Researcher: The target is a sigma factor-like helix-turn-helix DNA-binding protein from Bacillaceae: MGAVSIDIAANGRRLESAFPLHTVEGVESFLEKLVSLEELKYTAGDYDVTIWLVDFYEALYEAKLSQAEKKIVYFLYFEGYRQKDLTEMFGYHKNTVNTLKKRAILKLAKYYDEIRQLEVNF

The starting nanobody, numbered sequentially like the target, is: EVQLVESGGGLVQPGGSLRLSCAASGRTRSTLVMAWFRQAPGQEREFVAGIILLLDSPLYADSVRGRFTNSRDNSKNTLYLQMNSLRAEDTAVYYCAAAIFRRGSEKESADAYDYWGQGTLVTVSS

Structure prediction before any mutation:
């Protein structure tokens, strides 16, 4: 039983609390749970989860990720490869994959933080 | 919601070329993969070519590699399939498909796609 499915079923309006996407920790947690969230969308018909996923996919285009950062995020979290698999596939040093991952997550968190601050100023 | 409209099908001689278009509209930024499938009479839909939109990275079935090319016009949300060196076995209805999310290596499975166009007929015959 996944932690994501329990949180969503019990707390349908608390996703923002569970995934504060303006933080590195929130983005990383959301990315790690993408597969579970997509499955919950289909099995539970959760409309809020569908909206969260769509907004996050748009953020991937808007957060100004480099091509290398997009590649790492895609293969780690959408395709489910491990970091060592990507190191071999792309000829990267092991530290390179983790560095690119962390930079992508930081850019996504900054994107959401900027949106959050714009809403506060209105 | 994404709507897909194919065009460019027709009759062409073996060895000829044809260019298919798929115009996408709606919430297209939520789409992660677009693909071309084809279906000959009495056959299952077969993956032809695809593109991972986030990466602008093309994928090809072995049967068409080297002969078909995916490309995009980002300003018009249009996916193109340039088909060269056409053969009789390329005769089929060609479908454009789009998917919001992909897991693992299922990009070549028709069941993994959420949105489909109406199809455009390609006939390769002398």
């Amino acid at each position: 039983m996944g932690a994501v499915s329990i949180d969503i079923a019990a707390n349908g309006r608390r996703l923002e609390s569970a995934f504060p996407l303006h933080t590195v920790e929130g983005v990383e947690s959301f990315l790690e749970k993408l597969v579970s969230l997509e499955e919950l969308k289909y099995t539970a018909g959760d409309y809020d989860v569908t909206i969260w996923l769509v907004d996050f996919y748009e953020a991937l285009y808007e957060a100004k990720l480099s091509q290398a950062e997009k590649k790492i995020v895609y293969f780690l979290y959408f395709e489910g490869y491990r970091q060592k698999d990507l190191t071999e596939m792309f000829g990267y040093h092991k530290n390179t994959v983790n560095t690119l991952k962390k930079r992508a997550i930081l850019k996504l968190a900054k994107y959401y933080d900027e949106i959050r601050q714009l809403e506060v100023n209105f | 919601e994404v709507q897909l409209v194919e065009s460019g099908g027709g009759l062409v001689q073996p060895g000829g070329s044809l260019r298919l278009s798929c115009a996408a509209s709606g919430r297209t930024r939520s789409t992660l993969v677009m693909a071309w499938f084809r279906q000959a009479p009495g056959q299952e839909r077969e993956f032809v070519a695809g593109i991972i939109l986030l990466l602008d990275s093309p994928l090809y079935a072995d049967s068409v590699r080297g002969r078909f090319t995916n490309s995009r016009d980002n300003s018009k949300n249009t996916l193109y399939l340039q088909m060269n060196s056409l053969r009789a076995e390329d005769t089929a209805v060609y479908y454009c498909a789009a998917a919001i999310f992909r897991r693992g290596s299922e990009k070549e499975s028709a069941d993994a796609y959420d949105y489909w166009g109406q199809g455009t007929l390609v006939t390769v015959s002398s």

Where does it sit?

Modeller: On a largely helical surface. Its CDR1 meets target Y61, E62, Y74 and F78, CDR2 lies along Y61 and the stretch from Q67 to F75, and CDR3 reaches V35, E38, F78 and E79. All structures and binding effects here are computed, with no experimental test.

Researcher: What about F to Y at position 101 with S to N at 105, both in CDR3?

Modeller: F101 packs against target V35, E38 and F78, while S105 has no stable contact. Predicted affinity is essentially unchanged, so the starting design remains the current lead. Y101 trades target V35 for Y57 and hydrogen-bonds to the F78 backbone, but a CDR2 hydrogen bond disappears, perhaps offsetting that.

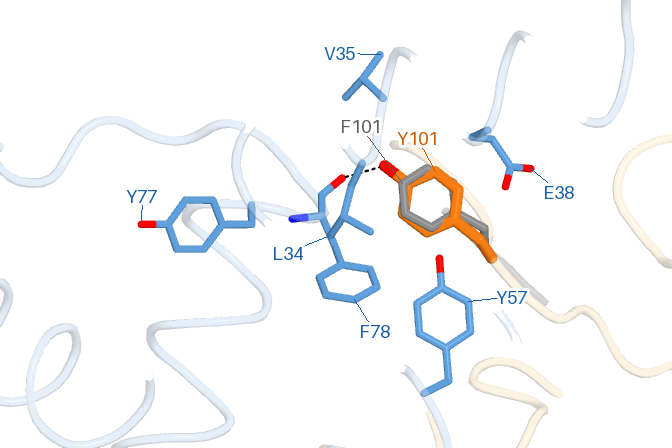
F to Y at 101 near target E38, Y57 and F78, with the old side chain gray, the new orange and target residues blue. Each close-up shows one of several predicted models, with close polar atoms joined by dashes; the description keeps to bonds found in a majority of the models.

Researcher: And S to D at position 105 alone?

Modeller: Replacing this noncontacting serine leaves predicted affinity about level. The aspartate finds no lasting partner either, and is not kept.

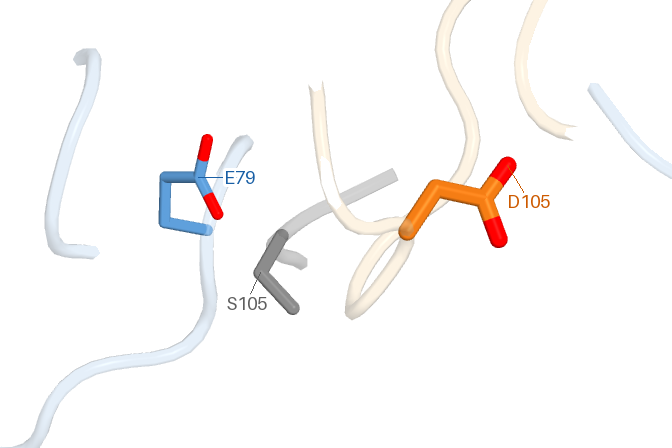
S to D at 105, with target E79.

Researcher: F to P at position 101, with G to R at 104?

Modeller: F101 rests on target V35, E38 and F78, and G104 grazes E79. Predicted affinity is higher, making this mutant the current lead. P101 contacts target L34, E38, Y57 and F78, while R104 packs against E79 and Y81 and forms a backbone hydrogen bond with E79. Proline may stiffen the loop while arginine suits the acidic surroundings, but their contributions cannot be separated.

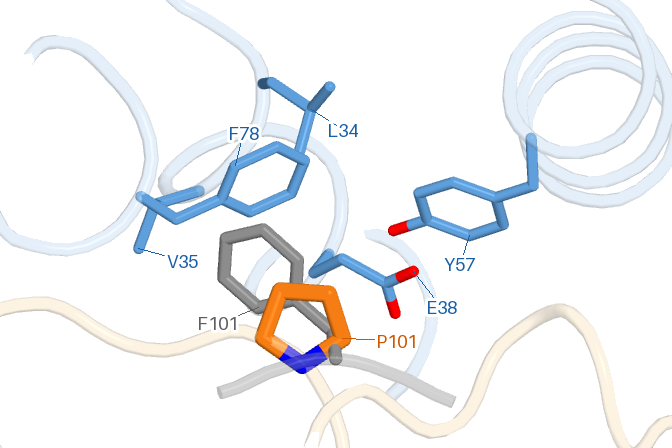
F to P at 101, beside target L34, E38, Y57 and F78.

Researcher: I to V at position 52 in CDR2, with P to Y at 101?

Modeller: I52 touches target Y74, and P101 touches L34, E38, Y57 and F78. Predicted affinity is much lower. V52 retains its contact and Y101 bonds to the target's F78 backbone, but binder I100 loses target Y42. Proline's constraint may be missed, although valine could also be responsible.

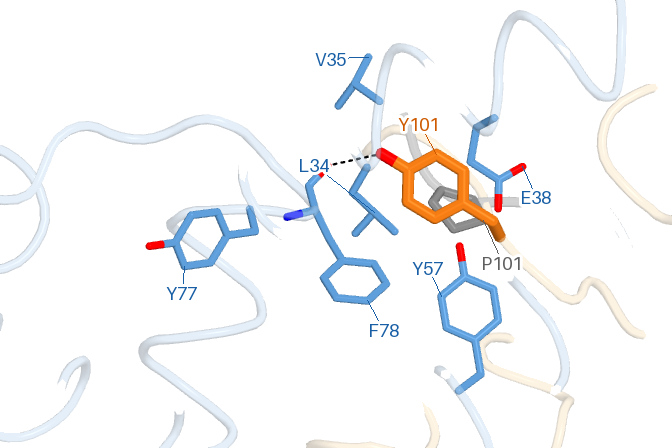
P to Y at 101, near target E38, Y57 and F78.

Researcher: I to Y at position 52, with I to M at 100?

Modeller: These isoleucines contact target Y74 and Y42, respectively. The mutant has far lower predicted affinity. Y52 still meets Y74, but M100 only brushes target E38 and K41, and binder P101 loses F78. Either substitution could disturb the loops' fit.

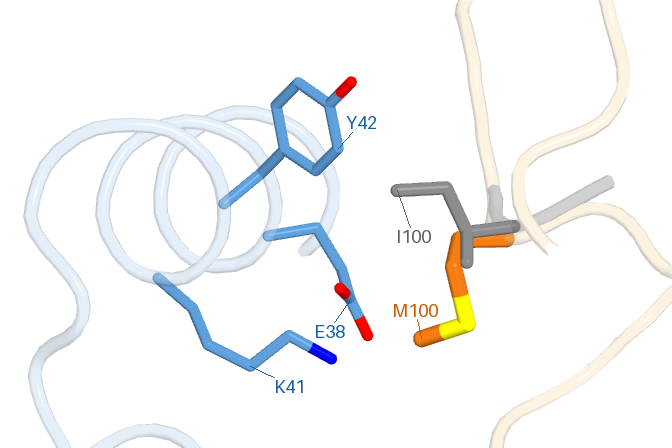
I to M at 100, with target E38, K41 and Y42.

Researcher: L to F at position 53?

Modeller: Binder L53 only skims target Y61. With phenylalanine, predicted affinity is lower. The ring makes equally little contact, so the interface offers no clear explanation.

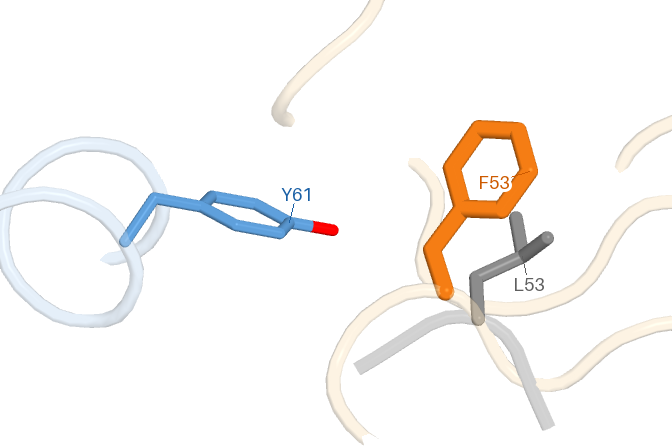
L to F at 53, beside target Y61.

Researcher: L to P at position 54, I to V at 100 and R to W at 103?

Modeller: L54 lies against target Y61 and K70, I100 against Y42, and R103 against V35 and G80. Predicted affinity is far lower, and no reliable binding arrangement emerges. Proline might distort CDR2 or tryptophan crowd CDR3, but neither is isolated.

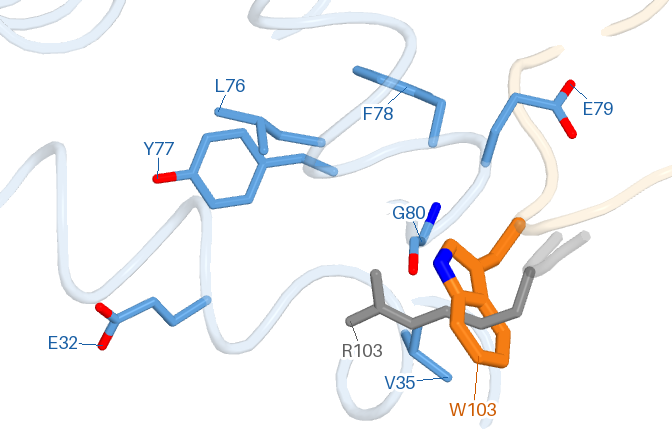
R to W at 103, near target V35, F78 and G80.

Researcher: R to L at position 103 alone?

Modeller: Replacing the arginine on target V35 and G80 gives higher predicted affinity, and this becomes the current lead. The nanobody shifts, seating L103 against target L34, E38, L53 and F78, while binder S30 and T31 gain hydrogen bonds to E58 and Y57. A compact, branched hydrophobe probably suits this mostly nonpolar patch.

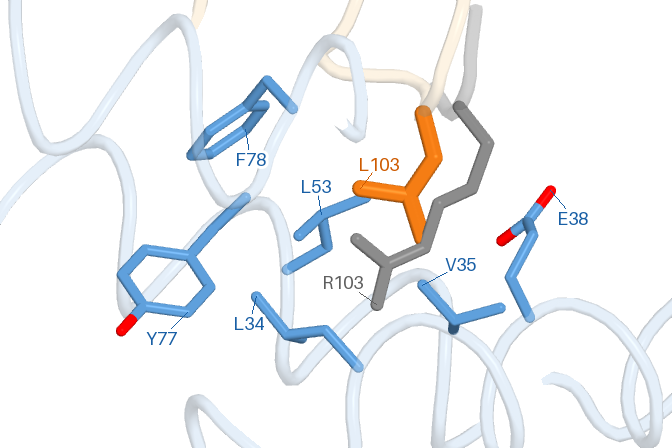
R to L at 103 near target L34, E38, L53 and F78, with the old binder overlaid on the new pose.

Researcher: L to Y at position 103?

Modeller: L103 occupies that patch around target L34 and L53. Predicted affinity is lower with tyrosine. It moves to target V35, F78, E79 and G80, the pose shifts, and those CDR1 hydrogen bonds vanish. The ring may fit poorly where leucine sits.

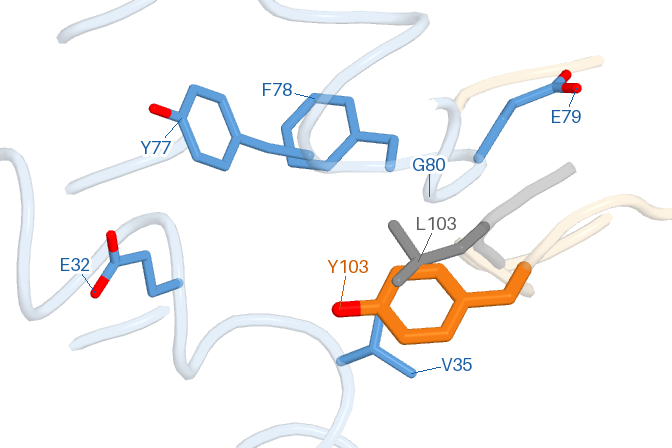
L to Y at 103 near target V35, F78 and E79, with the old binder overlaid on the new pose.

Researcher: R to K at position 29, L to E at 55 and L to M at 103?

Modeller: R29 contacts target Y61 and pairs with E62. L55 packs against K70, K71, Y74 and F75, and L103 fills its patch. Predicted affinity ends up much lower. In a shifted pose, K29 keeps the salt bridge, but E55 loses target K70 and Y74, and M103 packs only against V35. Lost hydrophobic packing is the likely cost, even with lysines near the glutamate.

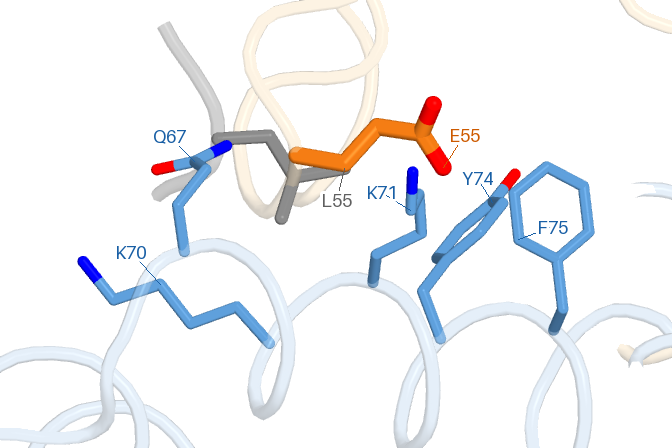
L to E at 55, among target K70, K71, Y74 and F75.

Researcher: I to H at position 52, with P to G at 101?

Modeller: I52 meets target Y74, and P101 now meets target L53, V54 and Y57. This pair brings far lower predicted affinity. H52 stays on Y74, but G101 hardly reaches the target and the pose changes. Glycine removes both packing surface and rigidity, though histidine may contribute too.

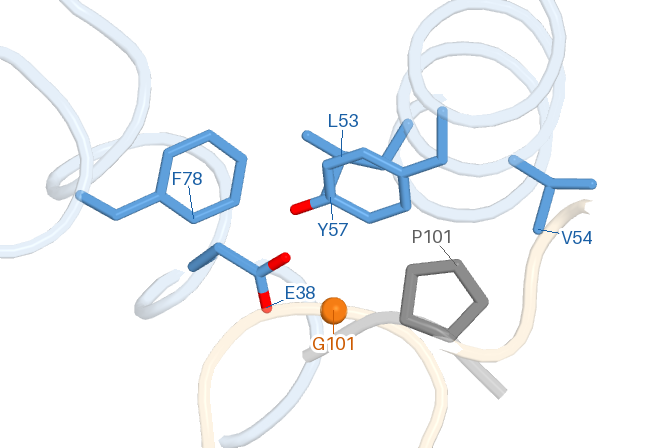
P to G at 101, near target L53, V54 and Y57.

Researcher: P to M at position 101, with L to K at 103?

Modeller: Both original residues touch target L53, with P101 also on V54 and Y57, and L103 on L34, E38 and F78. Predicted affinity is lower. The binder shifts, leaving M101 on target Y57 and F78, and K103 on V35. Neither flexible chain reaches target L53, which may explain the decline.

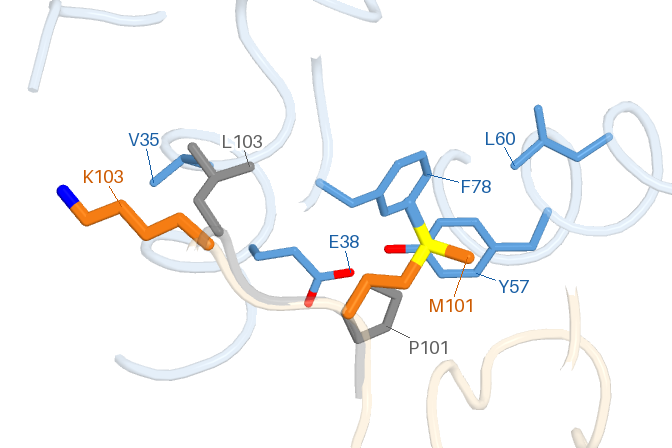
P to M at 101 and L to K at 103 near target V35, Y57 and F78, with the old binder overlaid on the new pose.

Researcher: T to V at position 31, L to R at 103 and R to L at 104?

Modeller: T31 and R104 make backbone hydrogen bonds to target Y57 and F78, respectively, and L103 sits in its patch. The result is lower predicted affinity. V31 preserves its bond, but R103 and L104 scarcely touch the target. The order of hydrophobe and charge along CDR3 seems to matter.

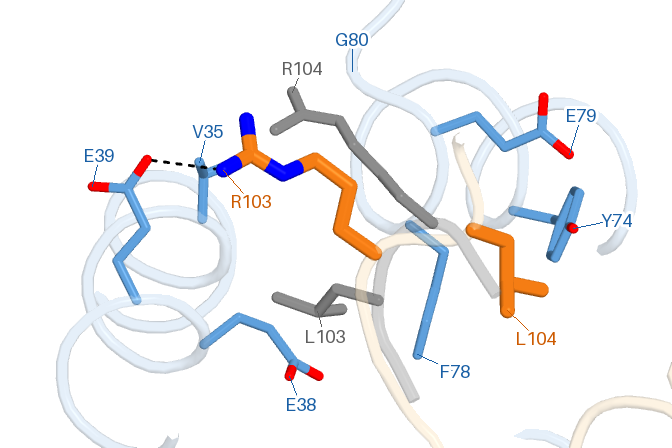
L to R at 103 and R to L at 104, near target E38, F78 and E79.

Researcher: In CDR1, R to L at position 29, T to L at 31 and L to Q at 32?

Modeller: R29 contacts target Y61 and E62, while T31 and L32 engage Y57. Predicted affinity is higher, so all three enter the current lead. L29 stays on Y61 without the salt bridge, L31's backbone bonds to Y61, and Q32 rests on Y57. In CDR3, L103 gains target Y42 and R104 forms a salt bridge with E38. The benefit may be indirect, and no single substitution can be credited.

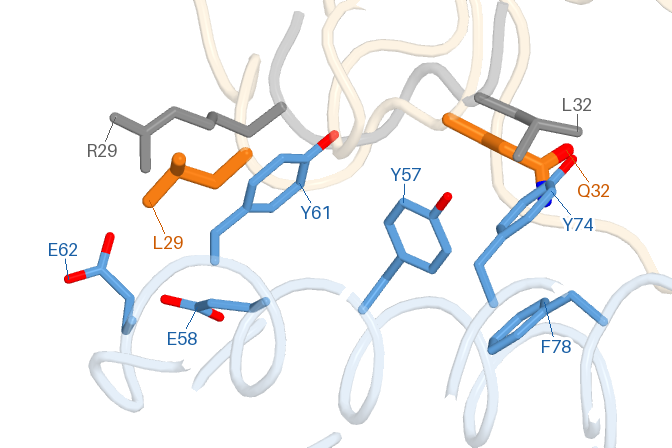
R to L at 29 and L to Q at 32, near target Y57, Y61 and E62.

Researcher: I to L at position 52, with R to Q at 104?

Modeller: I52 touches target Y74, and R104 engages E38, F78 and E79. Predicted affinity barely moves, and the current lead stands. L52 keeps its contact, while Q104 loses the salt bridge but retains the F78 backbone bond and E79 packing. The charge thus looks dispensable.

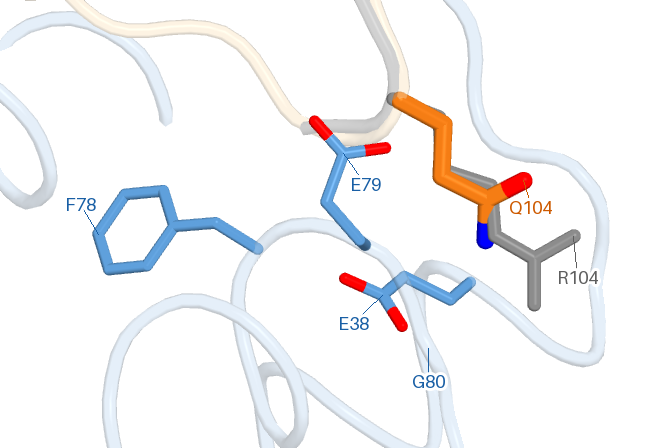
R to Q at 104, with target E38, F78 and E79.

Researcher: R to W at position 102?

Modeller: R102 lightly touches target A44, L53 and F78. Tryptophan makes predicted affinity much lower. It adds little contact, while binder L29, L54 and P101 each lose packing, suggesting that its bulk disturbs the wider fit.

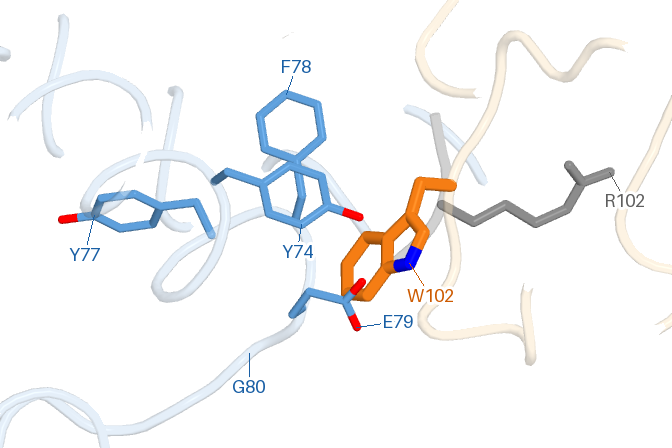
R to W at 102 near target Y74, F78 and E79, with the old binder overlaid on the new pose.

Researcher: Y to R at position 115?

Modeller: Y115 has no persistent target contact. Predicted affinity is nevertheless far lower. R115 makes none either, but binder P101 loses target L53 and V54. The tyrosine may support CDR3's shape from within.

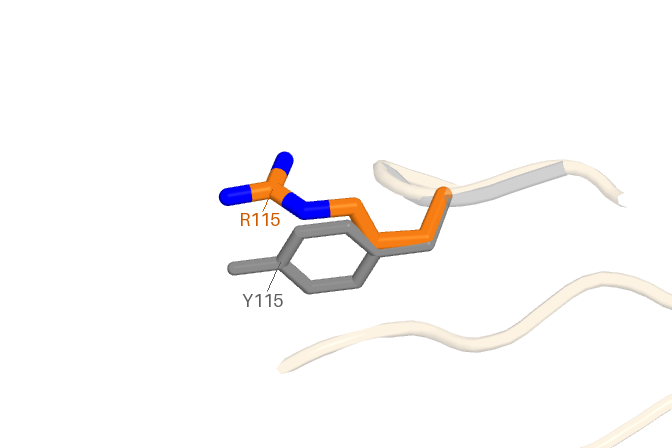
Y to R at 115, with the old binder overlaid on the new pose and no target residue close enough to draw.

Researcher: Which design is best overall?

Modeller: The one carrying L29, L31, Q32, P101, L103 and R104, with a confidently modelled interface and much higher predicted affinity than the start: EVQLVESGGGLVQPGGSLRLSCAASGRTLSLQVMAWFRQAPGQEREFVAGIILLLDSPLYADSVRGRFTNSRDNSKNTLYLQMNSLRAEDTAVYYCAAAIPRLRSEKESADAYDYWGQGTLVTVSS

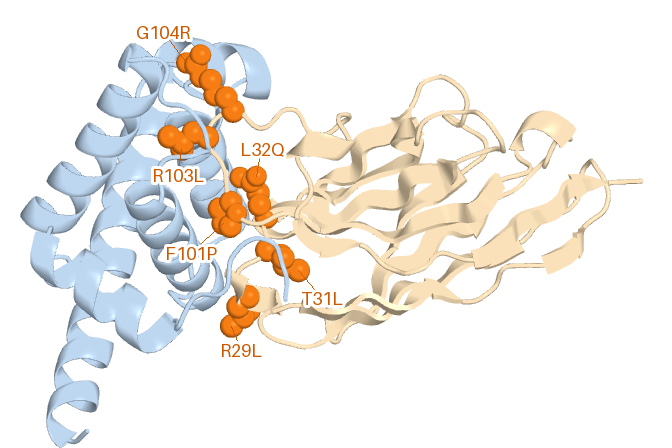
The final complex, with the target pale blue, the binder pale orange and changed side chains as orange spheres.

Researcher: What does this target want from a binder?

Modeller: The predictions favor close packing around its aromatic residues. In CDR1, L29, L31 and Q32 engage target Y57 and Y61 without needing a salt bridge to E62. In CDR2, aliphatic residues at 52, 54 and 55 cover target Y61, K70, Y74 and F75. In CDR3, proline at 101 fits target L53, V54 and Y57, and leucine at 103 fits Y42, L53 and F78. Arginine or glutamine at 104 keeps a backbone bond to target F78, while binder K107 pairs with E79.

They disfavor phenylalanine at binder position 53, tryptophan at 102, tyrosine or arginine at 103, and arginine at 115. Glutamate at 55 and glycine at 101 also look risky, though both appear only in combinations.